Interviewer: The target is a DUF1795 domain-containing protein from Shewanella: MLRIIVLLGALAGAIFGYRHYYSPLPLQSHFMATVPVKLKLLPDPRVRSEGSDQISLEEVTTQKNSKDPLVLTAISLSTAFDTYDEQDILELALEDMDKLGAIIGQASRNKARVVRRGFIDYQGHKGYEVVYELDKNSGKEQMIQRVFTHDNHMLMLIASYEPSAQREATVENFFASLEFL

The starting minibinder is: NRSEDFLKLLVKVIDKIFDKYFKDGSDKTLLYQLVAFMQAFMPARRLGDGDEISEEFLEKIFEALVKAR

Computed backbone of the complex, before any changes:
């Protein structure tokens, strides 16, 4: 009896330790100001808005701390001149990615490369995904960008992270948290 | 700081491009080019090259994208 209780206690301790190191980081709800969407971010997001008569940008960025290898970002963008919908995601995919890849290489000093791109379907919404690999001094980092349209905005979600089981699970939860309101 | 500076610079460059190439309330290809432009620069911004990116450099790259269409 007593030895069984000690073994169950050790097992419970191992399970809780495993969950602590491999469980995703907790995320909190956030509503964007300029487009009716809700998503989950790390605590204490930094919100920036810039614009003119012709264009409006909102950026929400969150990171556990300035040295953490996980950054989550959402950007909403609109122009004064046109309306935008999911058909426009199809047109985005027609951009010359080989030419963009050359420009990215020049701007990033050949430290970034596209490793995949393509359409995605998110809860019936059509989106466009681009995934980069970044060569940082500290190691390789992934950047995942997903673009959608909603309420006449282009909405871009970005996760940049050094791969690990915990960070990949956190990034998966971030992208899955998007709600079109 | 760098995030704030980059967004201000981006808006400024986009306004100049719109004024120069799309004065007449133009077409949706501008948005596609803008999103593609942002996709091209987000990796560089993440790598820390944003502090060295000038307004003139951004104008040249974005103008090259617009003219290639």
């Amino acid at each position: 009896m007593l030895r069984i209780i000690v073994l169950l206690g050790a097992l419970a301790g191992a399970i809780f330790g495993y969950r602590h190191y491999y469980s995703p980081l907790p995320l909190q709800s956030h509503f964007m100001a300029t487009v009716p969407v809700k998503l989950k971010l790390l605590p204490d997001p930094r919100v920036r808005s810039e614009g003119s008569d012709q264009i409006s940008l909102e950026e929400v960025t969150t990171q556990k701390n300035s040295k953490d290898p996980l950054v989550l970002t959402a950007i909403s963008l609109s122009t004064a001149f046109d309306t935008y919908d999911e058909q426009d995601i199809l047109e985005l995919a027609l951009e010359d990615m080989d030419k963009l890849g050359a420009i990215i290489g020049q701007a990033s000093r050949n430290k970034a490369r596209v490793v995949r791109r393509g359409f995605i379907d998110y809860q019936g919404h059509k989106g466009y995904e681009v995934v980069y690999e970044l060569d940082k001094n500290s190691g390789k980092e992934q950047m995942i960008q997903r673009v959608f349209t909603h309420d006449n905005h282009m909405l871009m979600l970005i996760a940049s992270y050094e791969p690990s089981a915990q960070r990949e699970a956190t990034v998966e939860n971030f992208f899955a948290s998007l709600e079109f309101l | 700081n760098r995030s704030e500076d980059f967004l201000k610079l981006l808006v400024k460059v986009i306004d100049k491009i719109f004024d120069k190439y799309f004065k007449d309330g133009s077409d949706k290809t501008l948005l596609y080019q803008l999103v593609a432009f942002m996709q091209a620069f987000m990796p560089a911004r993440r790598l820390g090259d944003g502090d060295e990116i000038s307004e003139e450099f951004l104008e040249k790259i974005f103008e090259a994208l617009v003219k290639a269409r």

All structures, and all verdicts on whether binding rises, falls or holds, are computed rather than measured.

The first step makes binder substitutions L31V and A44N in helix 2, where L31 touches target Y84 and A44 touches target A107. What happens?

Designer: The design is predicted to bind far worse. V31 meets target L77 instead, and N44 only grazes target Q63. Lost hydrophobic contact at either site could be responsible. The starting design remains the baseline.

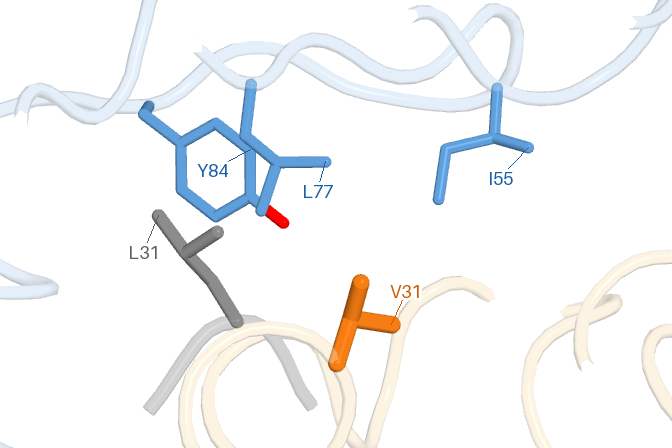
L31V near target I55, L77 and Y84, with the old side chain overlaid in gray, the new one orange and target residues blue. Each close-up shows one of several predicted models, with close polar atoms joined by dashes; the text counts only contacts that most of the models share.

Interviewer: What about L31F with V35I? V35 lies against target L92, V147 and M154.

Designer: This pair is predicted to boost binding and becomes the baseline. F31 reaches target L77, T79, I89 and N152 through M154, while I35 touches target A93 and M154. The larger side chains probably fill the space between the target's strands and helix better.

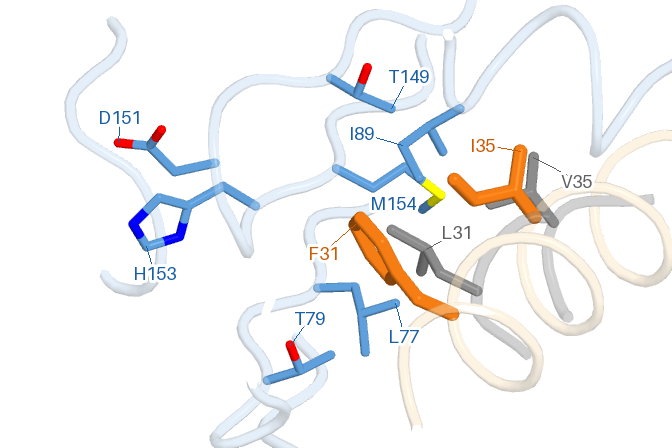
L31F and V35I among target L77, T79, I89 and M154.

Interviewer: Next come D5E and Y32K. D5, in helix 1, has no steady partner; Y32 now touches target I89, L92, A93 and D96.

Designer: The result is predicted to bind better, so both join the baseline. K32 keeps the hydrophobic neighbours, adds target Y84 and forms a salt bridge with target D96. Lysine's carbon chain and charged tip seem suited to this mixed patch. E5 still lacks a partner, though its contribution isn't isolated.

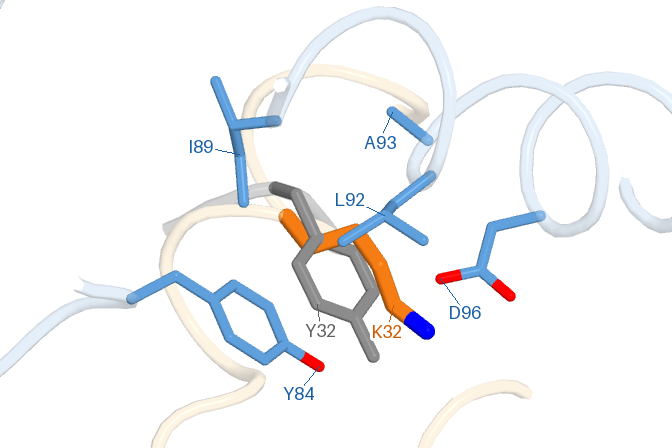
Y32K with target Y84, I89, L92, A93 and D96.

Interviewer: In helix 1, K8 touches target E50 and L10 touches target L57. How do K8Q and L10M fare?

Designer: They are predicted to diminish binding sharply. Q8 hydrogen-bonds to E50, but M10 hardly reaches L57. Looser packing, or losing a positive charge beside glutamate, may explain it.

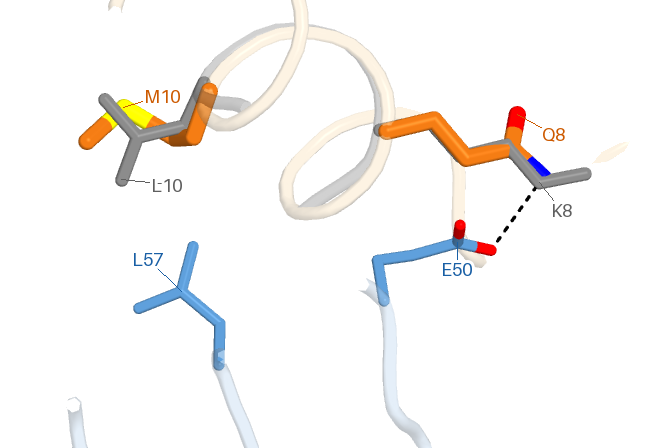
K8Q and L10M beside target E50 and L57.

Interviewer: And K32L with F57V? K32 holds that salt bridge, while F57 in helix 3 has no lasting target contact.

Designer: That design is predicted to bind far worse. L32 sits against target D88 and E91, acidic neighbours that probably suit leucine poorly, and the bridge is gone. F57V might also disturb the binder's fold.

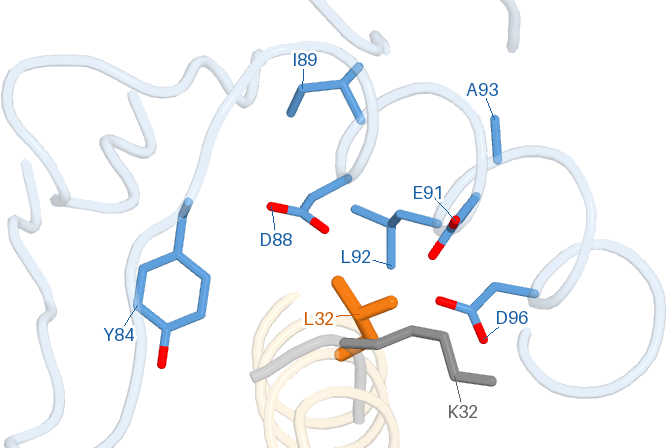
K32L near target D88, E91 and D96.

Interviewer: A36Q and A40V change helix 2 alanines. A36 faces target A93, D96 and M97, and A40 faces target L100.

Designer: Predicted binding diminishes greatly. Q36 hydrogen-bonds to target D96 and the L92 backbone, and V40 adds target I103. Those gains don't explain the drop; perhaps larger side chains keep the helices from settling together.

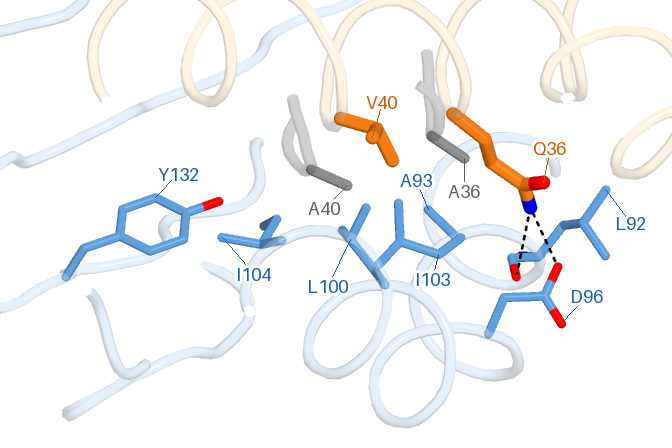
A36Q and A40V against target L92, D96, L100 and I103.

Interviewer: Farther along, M42 touches target I158, and L47 touches target K111 and L134. What do M42Q and L47S do?

Designer: They are predicted to diminish binding substantially. Q42 sits among target M143, Q145, M156 and I158, while S47 touches only target N110. Burying an amide among mostly oily residues is probably costly, as is losing leucine's packing.

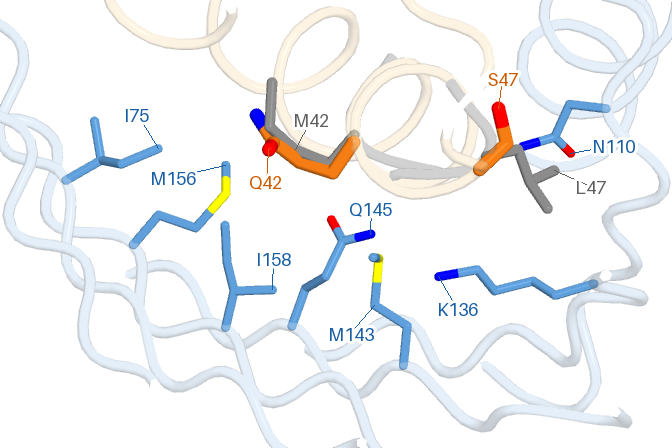
M42Q and L47S with target N110, M143, M156 and I158.

Interviewer: How about F18D and F37L? F18 in helix 1 rests on target Q54 and F81, and F37 in helix 2 on target L100.

Designer: This variant is predicted to bind much worse. D18 hydrogen-bonds to Q54 but leaves F81, and L37 has no steady partner. Both rings likely cover hydrophobic surface that their replacements cannot.

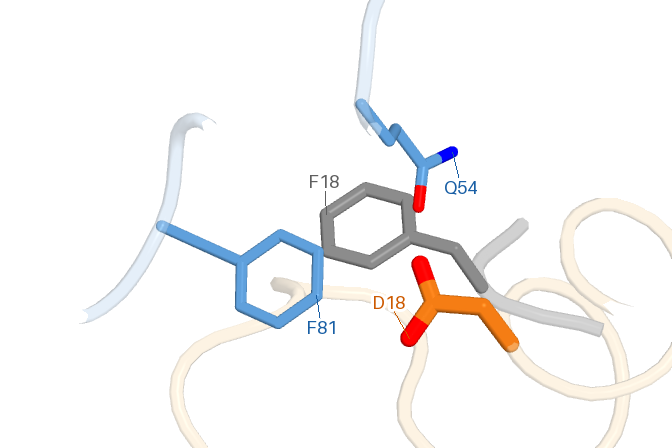
F18D beside target Q54 and F81.

Interviewer: This step pairs K32V with Q33K. K32 bridges to target D96, which Q33 only brushes.

Designer: It is predicted to bind worse. V32 touches target D88, E91, L92 and E95, and K33 forms a salt bridge with E95. That new bridge apparently cannot replace what K32 provides.

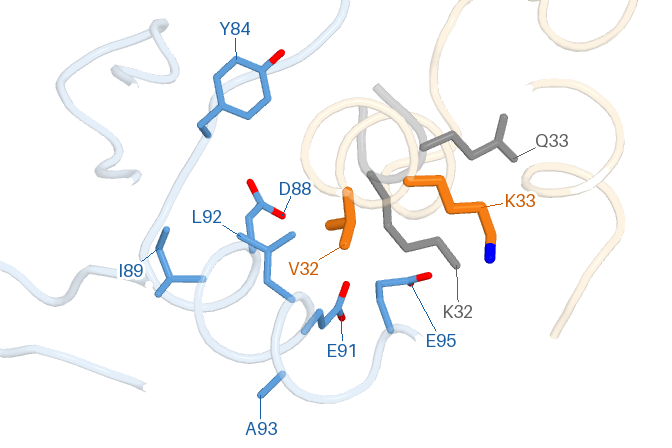
K32V and Q33K near target D88, E91, L92 and E95.

Interviewer: What of L10N and Q39N? L10 touches target L57. Q39 lies against target M97, V147 and M156, with backbone hydrogen bonds to target Y132 and Q145.

Designer: Together they are predicted to diminish binding greatly. N39 still hydrogen-bonds to both partners but loses the packing, and N10 scarcely meets L57. Asparagine seems too short at 39 and too polar at 10.

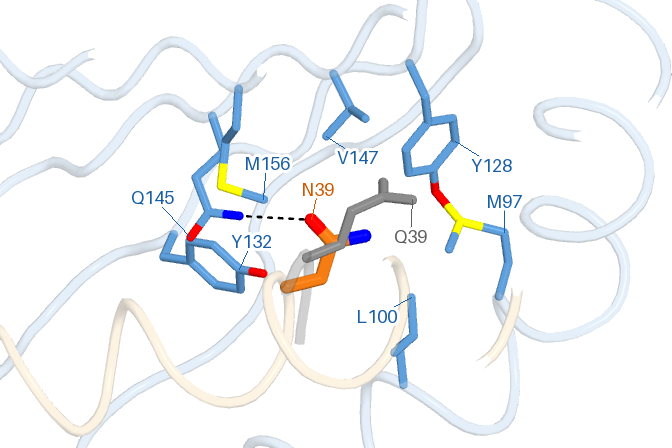
Q39N among target M97, Y132, Q145, V147 and M156.

Interviewer: Now K28A and P43V. K28, in a loop, touches target D82 and T83; P43, in helix 2, touches target Y132 and M143.

Designer: Predicted binding is about unchanged, and the baseline stays. A28 loses its partners, while V43 keeps Y132 and trades M143 for target I104. Both positions may be tolerant, or the effects may cancel.

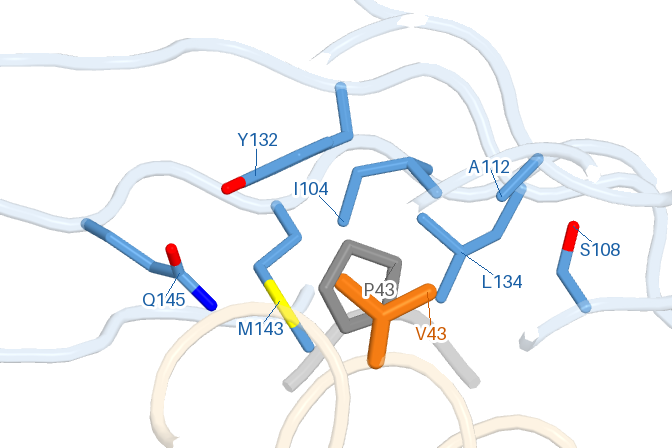
P43V near target I104, Y132 and M143.

Interviewer: And Q39M with D49I? Q39 combines packing with hydrogen bonds, while loop residue D49 skims target A107 and S108.

Designer: The design is predicted to bind worse. I49 settles against both residues. M39 touches target M97, Y128 and V147 and keeps the bond to target Q145, but loses target Y132 and M156. Glutamine's length and polarity may both matter here.

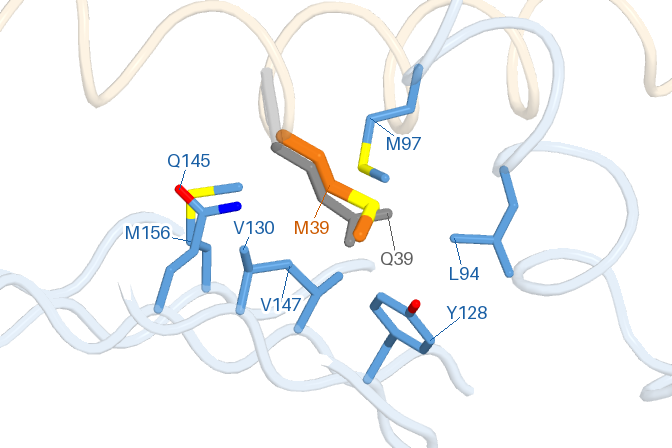
Q39M among target M97, Y128, Q145 and V147.

Interviewer: R46 touches target L134, M143 and S160 and pairs with target E141, though near the target's positive K136. A68 in helix 3 grazes target K99. What about R46T and A68E?

Designer: They are predicted to diminish binding. E68 gains a salt bridge to K99, but T46 retains only M143. Arginine's reach and salt bridge probably outweigh the nearby repulsion.

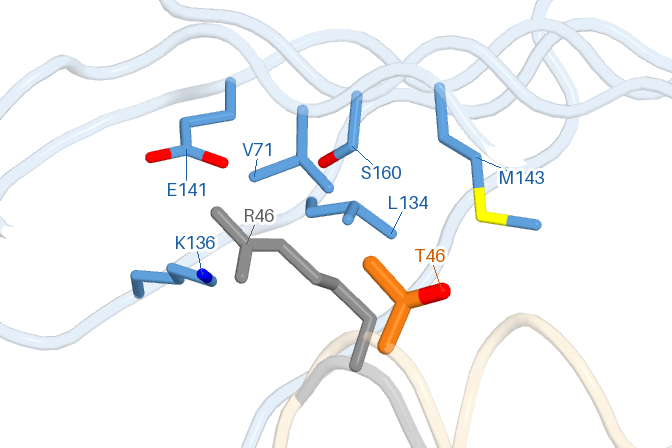
R46T with target L134, K136, E141, M143 and S160.

Interviewer: Back in helix 1, take S3Y and V11I. S3 touches target R48 and hydrogen-bonds to target E59; V11 meets target E50, G51, S52 and I55.

Designer: This version is predicted to bind worse. I11 adds target L57, but Y3 loses the hydrogen bond, and binder L7 leaves R48. Tyrosine may crowd this end, though either substitution could be responsible.

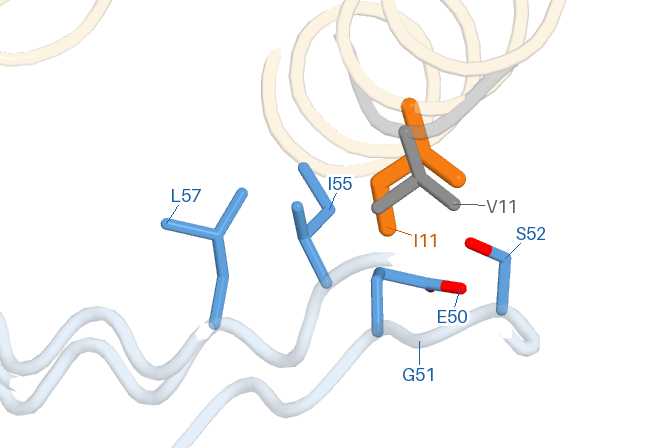
V11I against target E50, G51, S52, I55 and L57.

Interviewer: What happens with L10F and L30M? The leucines touch target L57 and F81, respectively.

Designer: Binding is predicted to diminish steeply. F10 still meets L57, while M30 in helix 2 loses steady contact. Uncovering F81 may be costly, and the ring may fit position 10 less well.

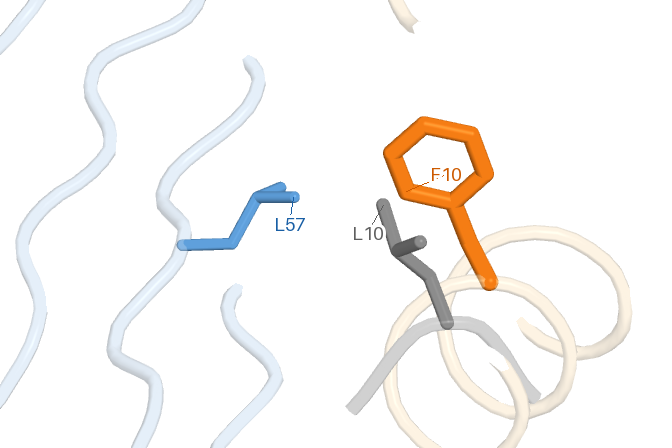
L10F beside target L57.

Interviewer: And F31L with F41W? F31 spans target L77, T79, T83 and N152 through M154; F41, also in helix 2, touches target I104.

Designer: That combination is predicted to bind worse. W41 keeps I104, but L31 touches just target T83 and I89. This fits the idea that position 31 benefits from a ring, without isolating it.

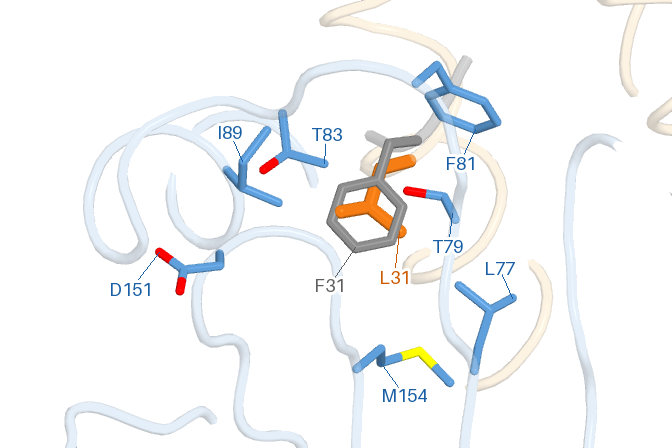
F31L among target L77, T79, T83, I89 and M154.

Interviewer: How do V11A and P43R fare? V11 covers target E50 through S52 and I55, and P43 meets target Y132 and M143.

Designer: They are predicted to diminish binding severely. A11 makes only glancing contacts. R43 keeps both partners and hydrogen-bonds to the backbone of target G101. Alanine probably leaves a gap, and arginine may bury a charge in a largely hydrophobic spot.

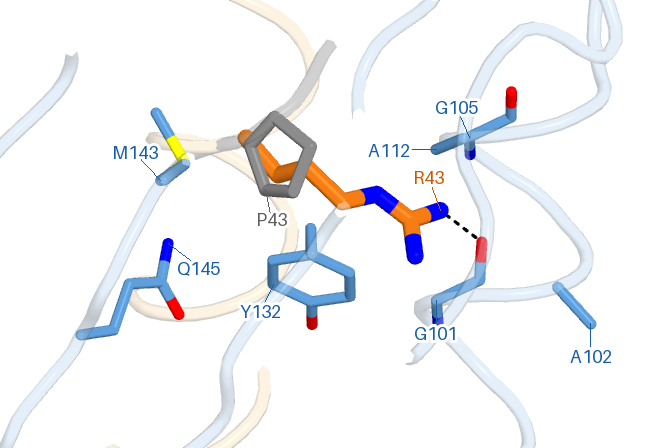
P43R near target G101, A112, Y132 and M143.

Interviewer: Which design comes out best overall?

Designer: The one carrying D5E, L31F, Y32K and V35I, which has a confidently modelled interface and is predicted to bind better than the start: NRSEEFLKLLVKVIDKIFDKYFKDGSDKTLFKQLIAFMQAFMPARRLGDGDEISEEFLEKIFEALVKAR

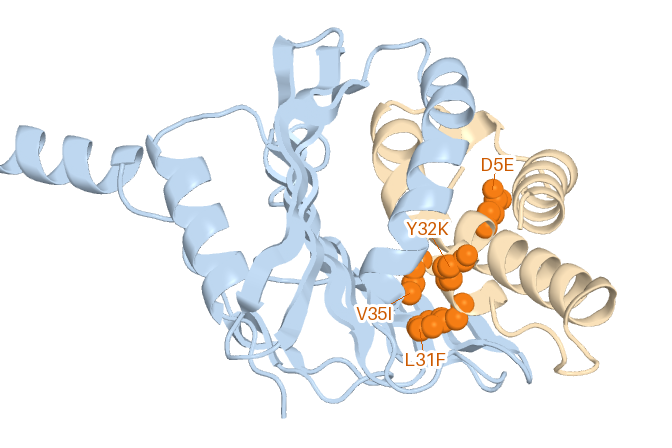
The final complex, with the target pale blue, the binder pale orange and the side chains of D5E, L31F, Y32K and V35I as orange spheres.

Interviewer: So what does this target want from a binder?

Designer: Substitutions come in pairs, so individual preferences are inferred. The predictions favor a largely hydrophobic helix 2, with an aromatic ring at 31, isoleucine at 35 and nonpolar side chains at 30, 37, 42 and 47. They favor small residues at 36 and 40, glutamine at 39, and long positive side chains at 32 and 46 to reach target D96 and E141.

On helix 1, they favor a small hydrogen-bonding residue at 3, with L10, V11 and F18 covering the target's strands and F81. They disfavor polar replacements at hydrophobic contacts, leucine or valine at 32, and extra bulk at 36 and 40 together, even when new hydrogen bonds or salt bridges appear.